# Reshaping a nanobody against a Mycobacteriales ADP-ribosyltransferase domain

A glutamine on one of the target's strands meets three binder residues at once: two phenylalanines rest against it, and a proline makes a backbone hydrogen bond to it. The target is an ADP-ribosyltransferase domain-containing protein from Mycobacteriales, possibly just one domain of it, and the binder is a nanobody.

Target sequence: MAIARALDALNQALGKLPDHQGPVVRHTNLPEQELARYQPGQTVVETGFTSTTKNPNGASALFEGGSNVEFQIISKTGKDVSGLSKSPEEMEVLFRSGTPFACTQRWTDPATGRTFIRLVEQ

Starting nanobody: QVQLVESGGGLVQPGGSLRLSCAASGFTSSLGRMAWFRQAPGKEREGVSWLSTFFDRTTYVDSVKDRFTISRHNANNTVYLQMNMLKPEDTAIYYCAATPSFTSSRSESDFGYWGQGTQVTVSS

Backbone model:
């Protein structure tokens, strides 16, 4: 299947970039069924590529605006792609397909309804 | 319910020091950023210092760099602002603020939880 070969090629190419170790953040909108996958004590393997930022004071256009969840992720092998990005000021870190994450915390802010999920790359 | 209560304000002479405390209660271990803001008489409230608990980073407005230090207790329940070499221009009500988000801007509108404020007066 052409999609599977494209994902393998992208994973291989990303593997050549340097690892970023440390905190990154992702904002997104998830339906409740997907959001329920992230429970403390569980490990989730992401089948897609996960786009995050290491910018503690900013958000990219990819991560802003009406998101219902913020992922707070400790990276081990996320790839710093800021040198390849159209918007390098976003300080993008991209995780390859198949990356496992342990969920360590989950909290929903009753004032806004937003959910905050802490993940640690395994 | 997150609650923030400031203390440690008072009257101090120029060149003196004060340490402000912000006692957080509720489930504050999930808070992403904490900050100090201040409002001088007749002026708009302005940010002073920001602490990211996740990124373990601190930021300061230029006017207080090298004089003020933001920090927190390891249990993540109390935030401090050590203020050294105080000037009359530092006279203000100081507010503690918090947000669960780690990527919020430095703007006060991004902080949803606020204390009641503590007065700091720097006068000879």
């Amino acid at each position: 299947m052409a999609i599977a070969r494209a994902l393998d090629a992208l994973n291989q190419a990303l593997g050549k970039l340097p690892d970023h170790q440390g905190p990154v953040v992702r904002h997104t909108n998830l339906p409740e069924q997907e959001l329920a996958r992230y429970q403390p004590g569980q490990t989730v393997v992401e089948t897609g590529f996960t786009s995050t930022t290491k910018n503690p004071n900013g958000a990219s256009a990819l991560f802003e605006g009406g998101s219902n969840v913020e992922f707070q992720i400790i990276s081990k092998t996320g790839k710093d792609v800021s040198g390849l990005s159209k918007s390098p000021e976003e300080m993008e870190v991209l995780f390859r397909s198949g990356t496992p994450f342990a969920c360590t915390q989950r909290w929903t802010d009753p004032a806004t309804g937003r959910t905050f999920i802490r993940l640690v790359e395994q | 319910q997150v609650q923030l209560v400031e203390s440690g304000g008072g009257l101090v002479q120029p060149g003196g020091s004060l340490r402000l405390s912000c006692a957080a209660s509720g489930f504050t271990s999930s808070l992403g950023r904490m900050a100090w803001f201040r409002q001088a008489p007749g002026k708009e409230r302005e940010g002073v210092s920001w602490l990211s608990t996740f990124f373990d980073r601190t930021t300061y407005v230029d006017s207080v760099k090298d004089r003020f230090t933001i920090s927190r207790h390891n249990a993540n329940n109390t935030v401090y602002l050590q203020m050294n070499m105080l000037k009359p221009e530092d006279t203000a009500i100081y507010y503690c603020a918090a947000t669960p988000s780690f990527t919020s801007s430095r703007s006060e509108s991004d902080f949803g939880y606020w204390g009641q404020g503590t007065q700091v007066t720097v006068s000879s």

Numbering is sequential along each chain, not by an antibody scheme. All structures and effects here come from computation, not from experiment.

That glutamine is target Gln72. The binder's CDR2 covers nearby target Pro23 and Val25 and reaches the loop around target Pro56, while CDR3 lies across target Glu70, Trp107 and Phe116. Each step modifies the incumbent, the best design so far, and is compared with it. Residues belong to the binder unless marked as the target's.

## Step 1: R57V

Arg57 in CDR2 only grazes target Pro56. Replacing it with valine is expected to enhance affinity, and the variant becomes the incumbent. Val57 sits against the proline ring, which probably suits a compact nonpolar neighbour better than a long, charged one.

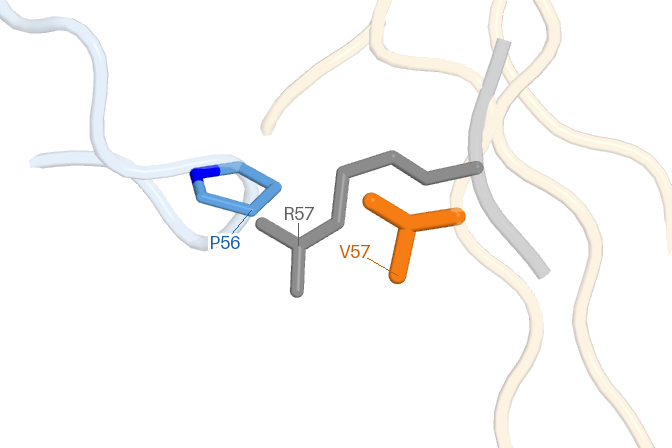
R57V, with the old side chain in gray, the new one in orange and target Pro56 in blue. These views use one predicted model apiece and draw its polar contacts as dashes; the text goes by what most predictions agree on, which may be fewer bonds.

## Step 2: F54I/Y113T

Phe54 lies against target Pro23, Val25, Gln72, Ile73, Ile74 and Arg118, and Tyr113 hydrogen-bonds to target Asp109. The pair is expected to reduce affinity and is dropped. Ile54 keeps only target Pro23 and Thr113 has no steady partner, although Ser30 gains contact with target Trp107. The shorter side chains probably lack the reach.

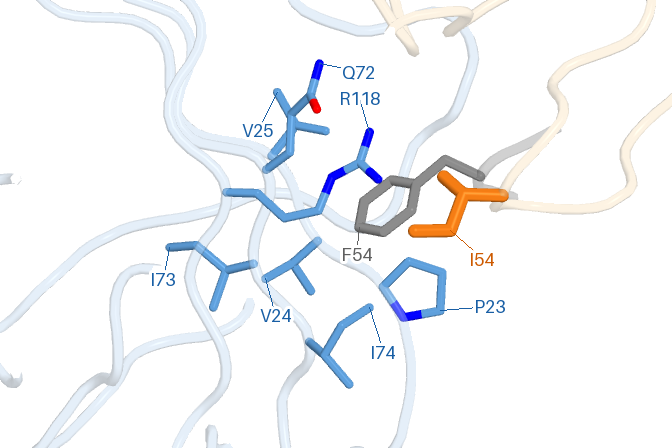
F54I among target Pro23, Val25, Gln72, Ile74 and Arg118.

## Step 3: S29D/F102W

Ser29 brushes target Gln105 and Trp107. Phe102 rests on target Gln72 and Arg118, with a backbone hydrogen bond to target Glu70. Enhanced affinity is expected, so both replacements carry forward.

Trp102 keeps those contacts, spreads onto target Pro23, Val25 and Ile74, and hydrogen-bonds to target Gln72, while Phe54 cedes target Pro23, Val25 and Gln72. Asp29 adds a backbone hydrogen bond to target Arg118. Either the broader ring or this bond could explain the gain.

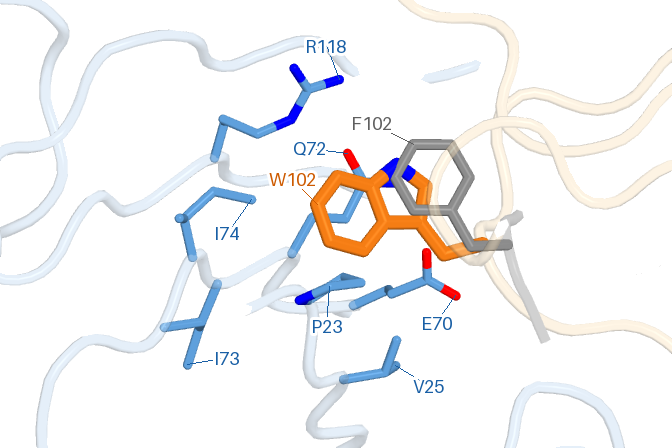
F102W with target Pro23, Val25, Glu70, Gln72 and Arg118.

## Step 4: S104V

Ser104 makes only glancing contact with target Pro56 and Asn57. Valine is expected to reduce affinity here, and the incumbent stays. Val104 merely skims target Asn57, and Arg33 loses a hydrogen bond to the backbone of target Pro56. In this version of CDR3, valine seems to disturb a neighbour without compensating.

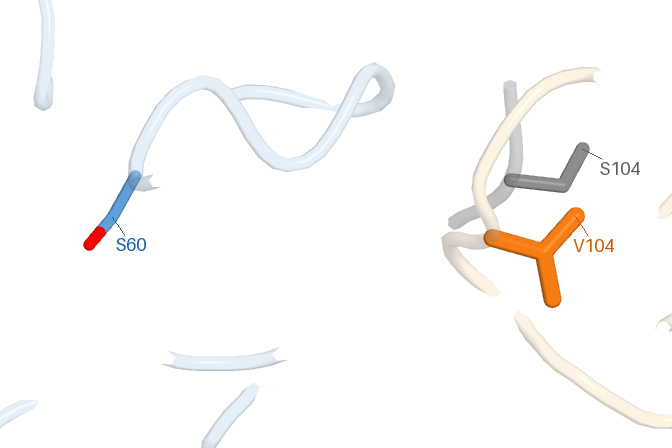
S104V shown with target Ser60.

## Step 5: F27G/S30G/F55I/S101V

Ser30 and, faintly, Phe27 touch target Trp107. Phe55 covers target Pro23, Val25, Lys54 and Pro56, and Ser101 hydrogen-bonds to target Glu70. A large reduction in affinity is expected, and the set is discarded. No reliable binding arrangement emerges. Losing rings and hydroxyls while loosening CDR1 with glycines is a plausible cause.

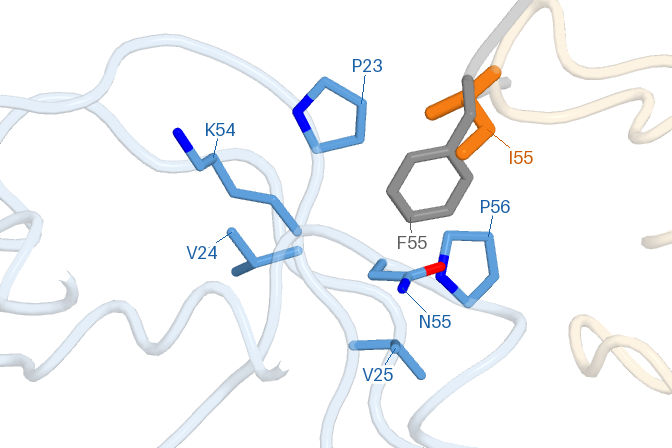
F55I with target Pro23, Val25, Lys54 and Pro56.

## Step 6: F54Y/W102L/T103G/S105G

Phe54 touches target Arg118, Trp102 covers the patch around target Gln72, and Thr103 meets target Val25, Pro56 and Ala59. Ser105 has no lasting contact. These replacements are expected to reduce affinity sharply, leaving the incumbent in place. The variant cannot be placed with confidence, perhaps because CDR3 loses bulk and gains flexibility at once.

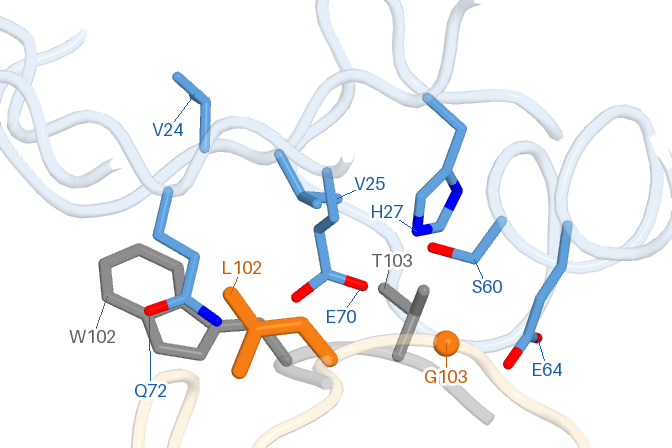
W102L and T103G with target Val25, His27, Glu70 and Gln72.

## Step 7: F27E/S101T/W102D

Phe27 grazes target Trp107, Ser101 bonds to target Glu70, and Trp102 spans target Pro23, Val25, Gln72, Ile74 and Arg118. Expected affinity is reduced, so nothing is kept.

The binder shifts, and Asp102 scarcely reaches target Glu70 and Gln72. Glu27 has no steady partner, and Arg33 and Pro100 lose their hydrogen bonds, although Thr101 meets target Phe116 and Phe54 regains some ground. A carboxylate probably suits neither the partly nonpolar patch nor the nearby target glutamate.

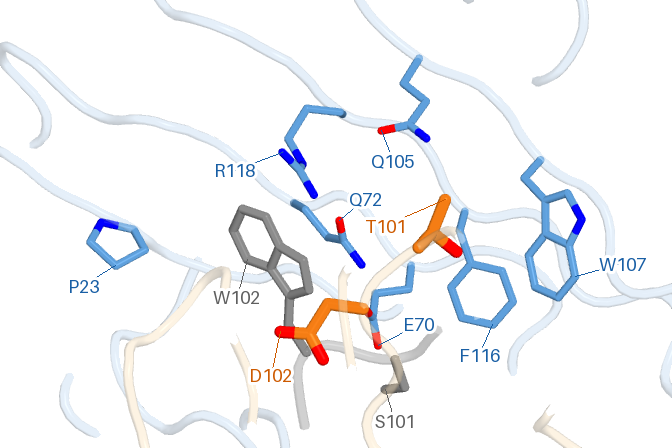
W102D and S101T with target Glu70, Gln72, Phe116 and Arg118.

## Step 8: F54Y/W102L/E108P/G112S

Phe54 and Trp102 share target Arg118, with Trp102 also covering the adjoining strands. Glu108 and Gly112 have no stable contacts. The combination is expected to reduce affinity and is set aside.

Leu102 retains target Val25, Gln72 and the backbone bond to Glu70. Tyr54 touches target Pro23 and Ile74, and Ser112 bonds to target Asp109. These additions may not repay the loss of the indole.

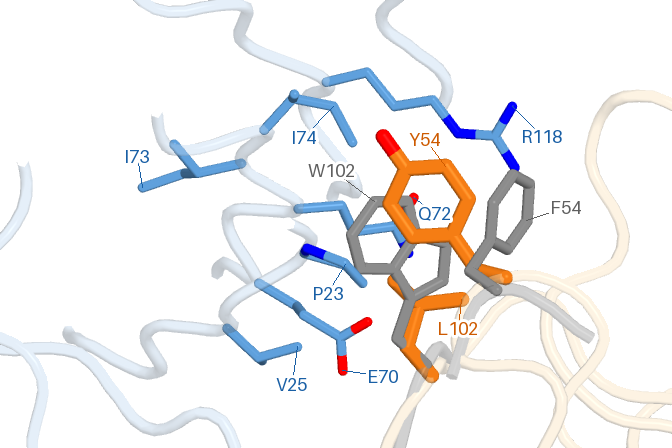
W102L and F54Y with target Pro23, Val25, Gln72 and Ile74.

## Step 9: W102Q/T103Y/S104V/Y113L

Trp102 occupies the patch around target Gln72, and Thr103 meets target Val25, Pro56 and Ala59. Ser104 skims target Pro56 and Asn57, while Tyr113 bonds to target Asp109. Together the replacements are expected to enhance affinity, giving a new incumbent.

Gln102 keeps target Gln72 and the backbone bond to Glu70, and Phe54 recovers target Pro23, Gln72 and Ile73. Tyr103 reaches target Val25, His27, Thr53, Asn55, Asn57, Gly58 and Leu62. Val104, unfavorable alone in step 4, now bonds backbone to backbone with target Gly58, while Leu113 makes no steady contact. Wider coverage of the target loop and the return of Phe54 plausibly outweigh the losses.

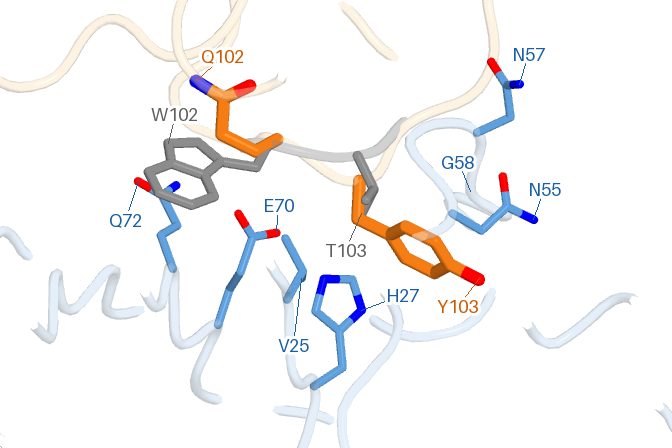
T103Y and W102Q with target Val25, His27, Asn57, Gly58 and Gln72.

## Step 10: Q102W/Y103I

Gln102 contacts target Glu70 and Gln72, and Tyr103 links target Val25 and His27 to the loop. Reduced affinity is expected, and the incumbent holds.

Trp102 reclaims its patch and Ser101 gains target Phe116, but Phe54 loses target Gln72, Ile73 and Ile74. Ile103 touches only target Val25, Pro56 and Gly58. Competition between the rings, thinner loop coverage or both may be responsible.

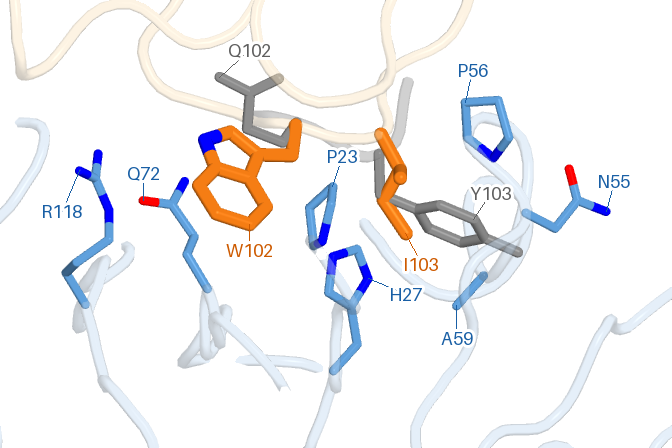
Y103I and Q102W with target Pro23, His27, Pro56 and Gln72.

## Step 11: R33L/F54H/Y103F/D110G

Arg33 bonds to the backbone of target Pro56, and Phe54 covers target Pro23, Gln72, Ile73, Ile74 and Arg118. Tyr103 lines the target loop, and Asp110 touches target Ser60. This set is expected to reduce affinity greatly and is dropped. Its placement is too uncertain to assign contacts, though a smaller, more polar ring at position 54 may contribute.

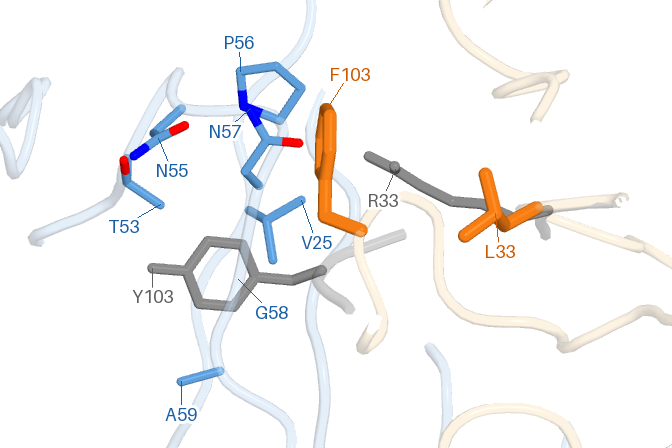
Y103F and R33L, laid onto the earlier design's pose, with target Val25, Asn55, Pro56 and Asn57.

## Step 12: Q102W/D110E/G112S

Gln102 engages target Glu70 and Gln72, Asp110 meets target Ser60, and Gly112 has no steady partner. Expected affinity is much reduced, so the incumbent remains.

The binder shifts and makes several new contacts. Trp102 spreads over its patch, Glu110 forms a salt bridge with target Arg114, Ser112 bonds to target Asp109, and Val104 bonds to target Pro56. However, Phe54 loses target Pro23 and Gln72, and Arg33 loses its bond. The contacts do not explain so large a drop.

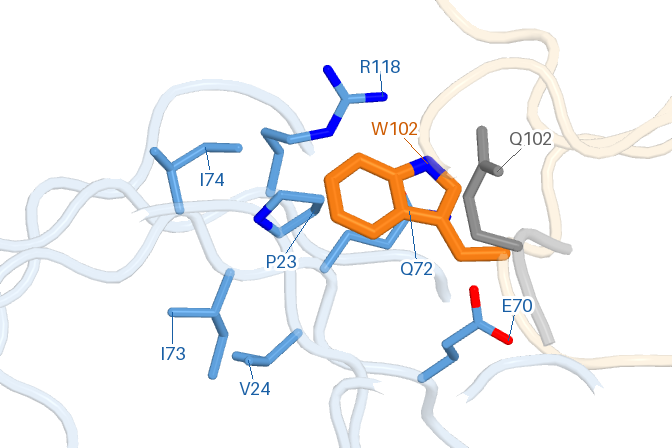
Q102W with target Pro23, Glu70, Gln72, Ile74 and Arg118.

## Step 13: S30R/F54L/V104I/S105A

Ser30 rests on target Trp107, Phe54 covers the patch around target Ile74, and the backbones of Val104 and Ser105 bond to target Gly58. A steep reduction in affinity is expected, and none of the replacements carries forward. Without a dependable model of the complex, crowding by Arg30 and loss of the Phe54 ring remain only possible causes.

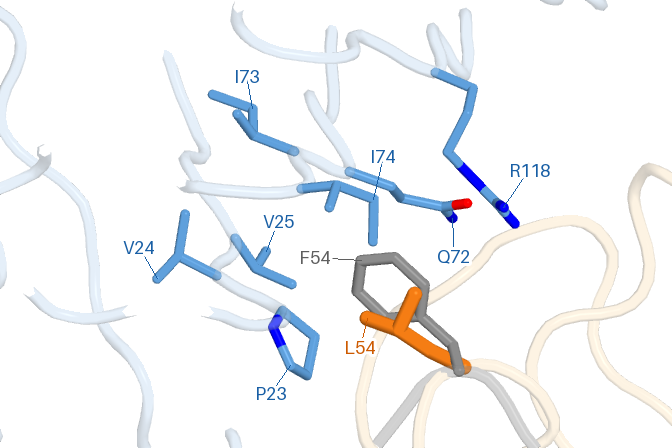
F54L, laid onto the earlier design's pose, with target Pro23, Gln72, Ile74 and Arg118.

## Step 14: Q102W/F111Y

Gln102 touches target Glu70 and Gln72, while Phe111 has no lasting target contact. The pair is expected to reduce affinity and is not kept.

Trp102 takes target Pro23, Gln72 and Arg118, and Phe54 loses target Pro23, Gln72 and Ile73. Tyr111 gains no contact but could act indirectly. The recurring exchange suggests that Trp102 and Phe54 compete for one surface.

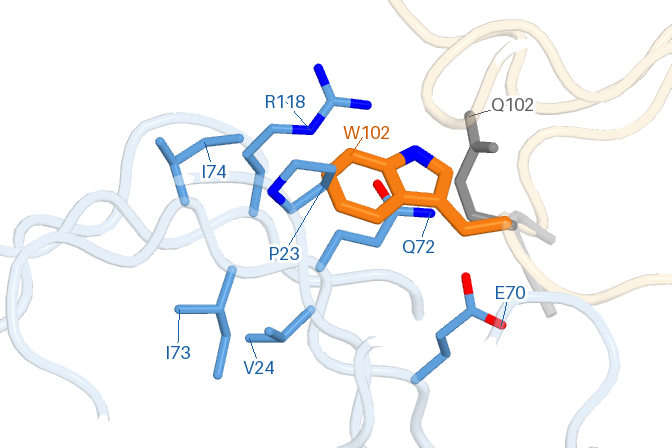
Q102W beside target Pro23, Gln72, Ile73 and Arg118.

## Step 15: R33T/Y103I/D110E

Arg33 bonds to target Pro56, Tyr103 spans target Val25, His27 and the loop, and Asp110 touches target Ser60. These replacements are expected to enhance affinity, and all three enter the incumbent.

Thr33 has no steady contact, Ile103 lies against target Val25, His27, Pro56, Asn57 and Gly58, and Glu110 forms a salt bridge with target Arg114. Val104 moves its backbone bond from target Gly58 to Pro56, and Ser101 gains target Phe116. Ile103 and Glu110 each appeared earlier in a losing variant containing Trp102, so their value probably depends on their neighbours.

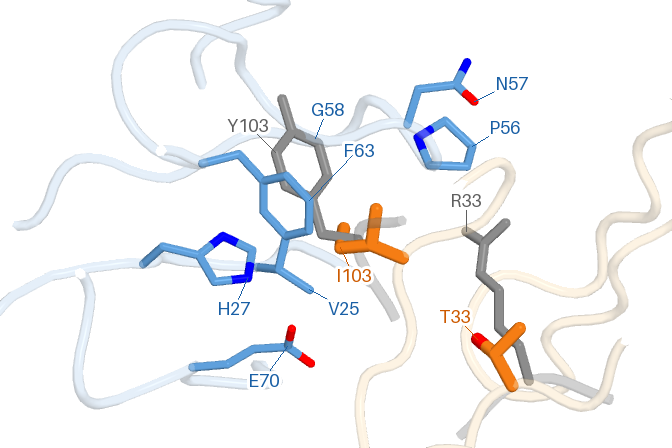
Y103I and R33T with target Val25, His27, Pro56, Asn57 and Gly58.

## The resulting design: S29D/R33T/R57V/F102Q/T103I/S104V/D110E/Y113L

The step 15 incumbent is the best overall. Its modelled interface is confident, and its replacements are expected to enhance affinity greatly over the start.

Final nanobody: QVQLVESGGGLVQPGGSLRLSCAASGFTDSLGTMAWFRQAPGKEREGVSWLSTFFDVTTYVDSVKDRFTISRHNANNTVYLQMNMLKPEDTAIYYCAATPSQIVSRSESEFGLWGQGTQVTVSS

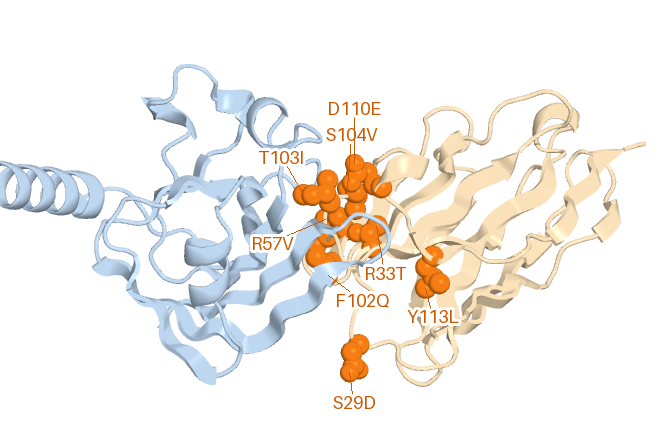
The final complex, with the target in pale blue, the binder in pale orange and side chains that differ from the start as orange spheres.

## What this target wants from a binder

The predictions favor a nonpolar CDR2: Phe54 over target Pro23, Gln72 and Ile74, Phe55 between target Val25 and the loop, and compact Val57 on target Pro56. R57V is the only gain isolated by a single replacement.

In CDR3, they favor Pro100 against target Trp107 and Phe116, with Ser101 and the backbone of residue 102 bonding to target Glu70. Glutamine at 102 appears to leave room for Phe54. The favored combination also places a sizeable hydrophobic side chain at 103 beside target Val25 and His27, Val104 along the target loop, and a glutamate at 110 within reach of target Arg114.

The predictions disfavor every variant that replaces Phe54 or Ser101, adds loop glycines, or puts aspartate or leucine at 102, although each of these comes with other replacements. Tryptophan at 102 accompanies an early gain, but every variant that restores it to the reshaped CDR3 loses, which argues against adding a large ring where it displaces a well-seated one.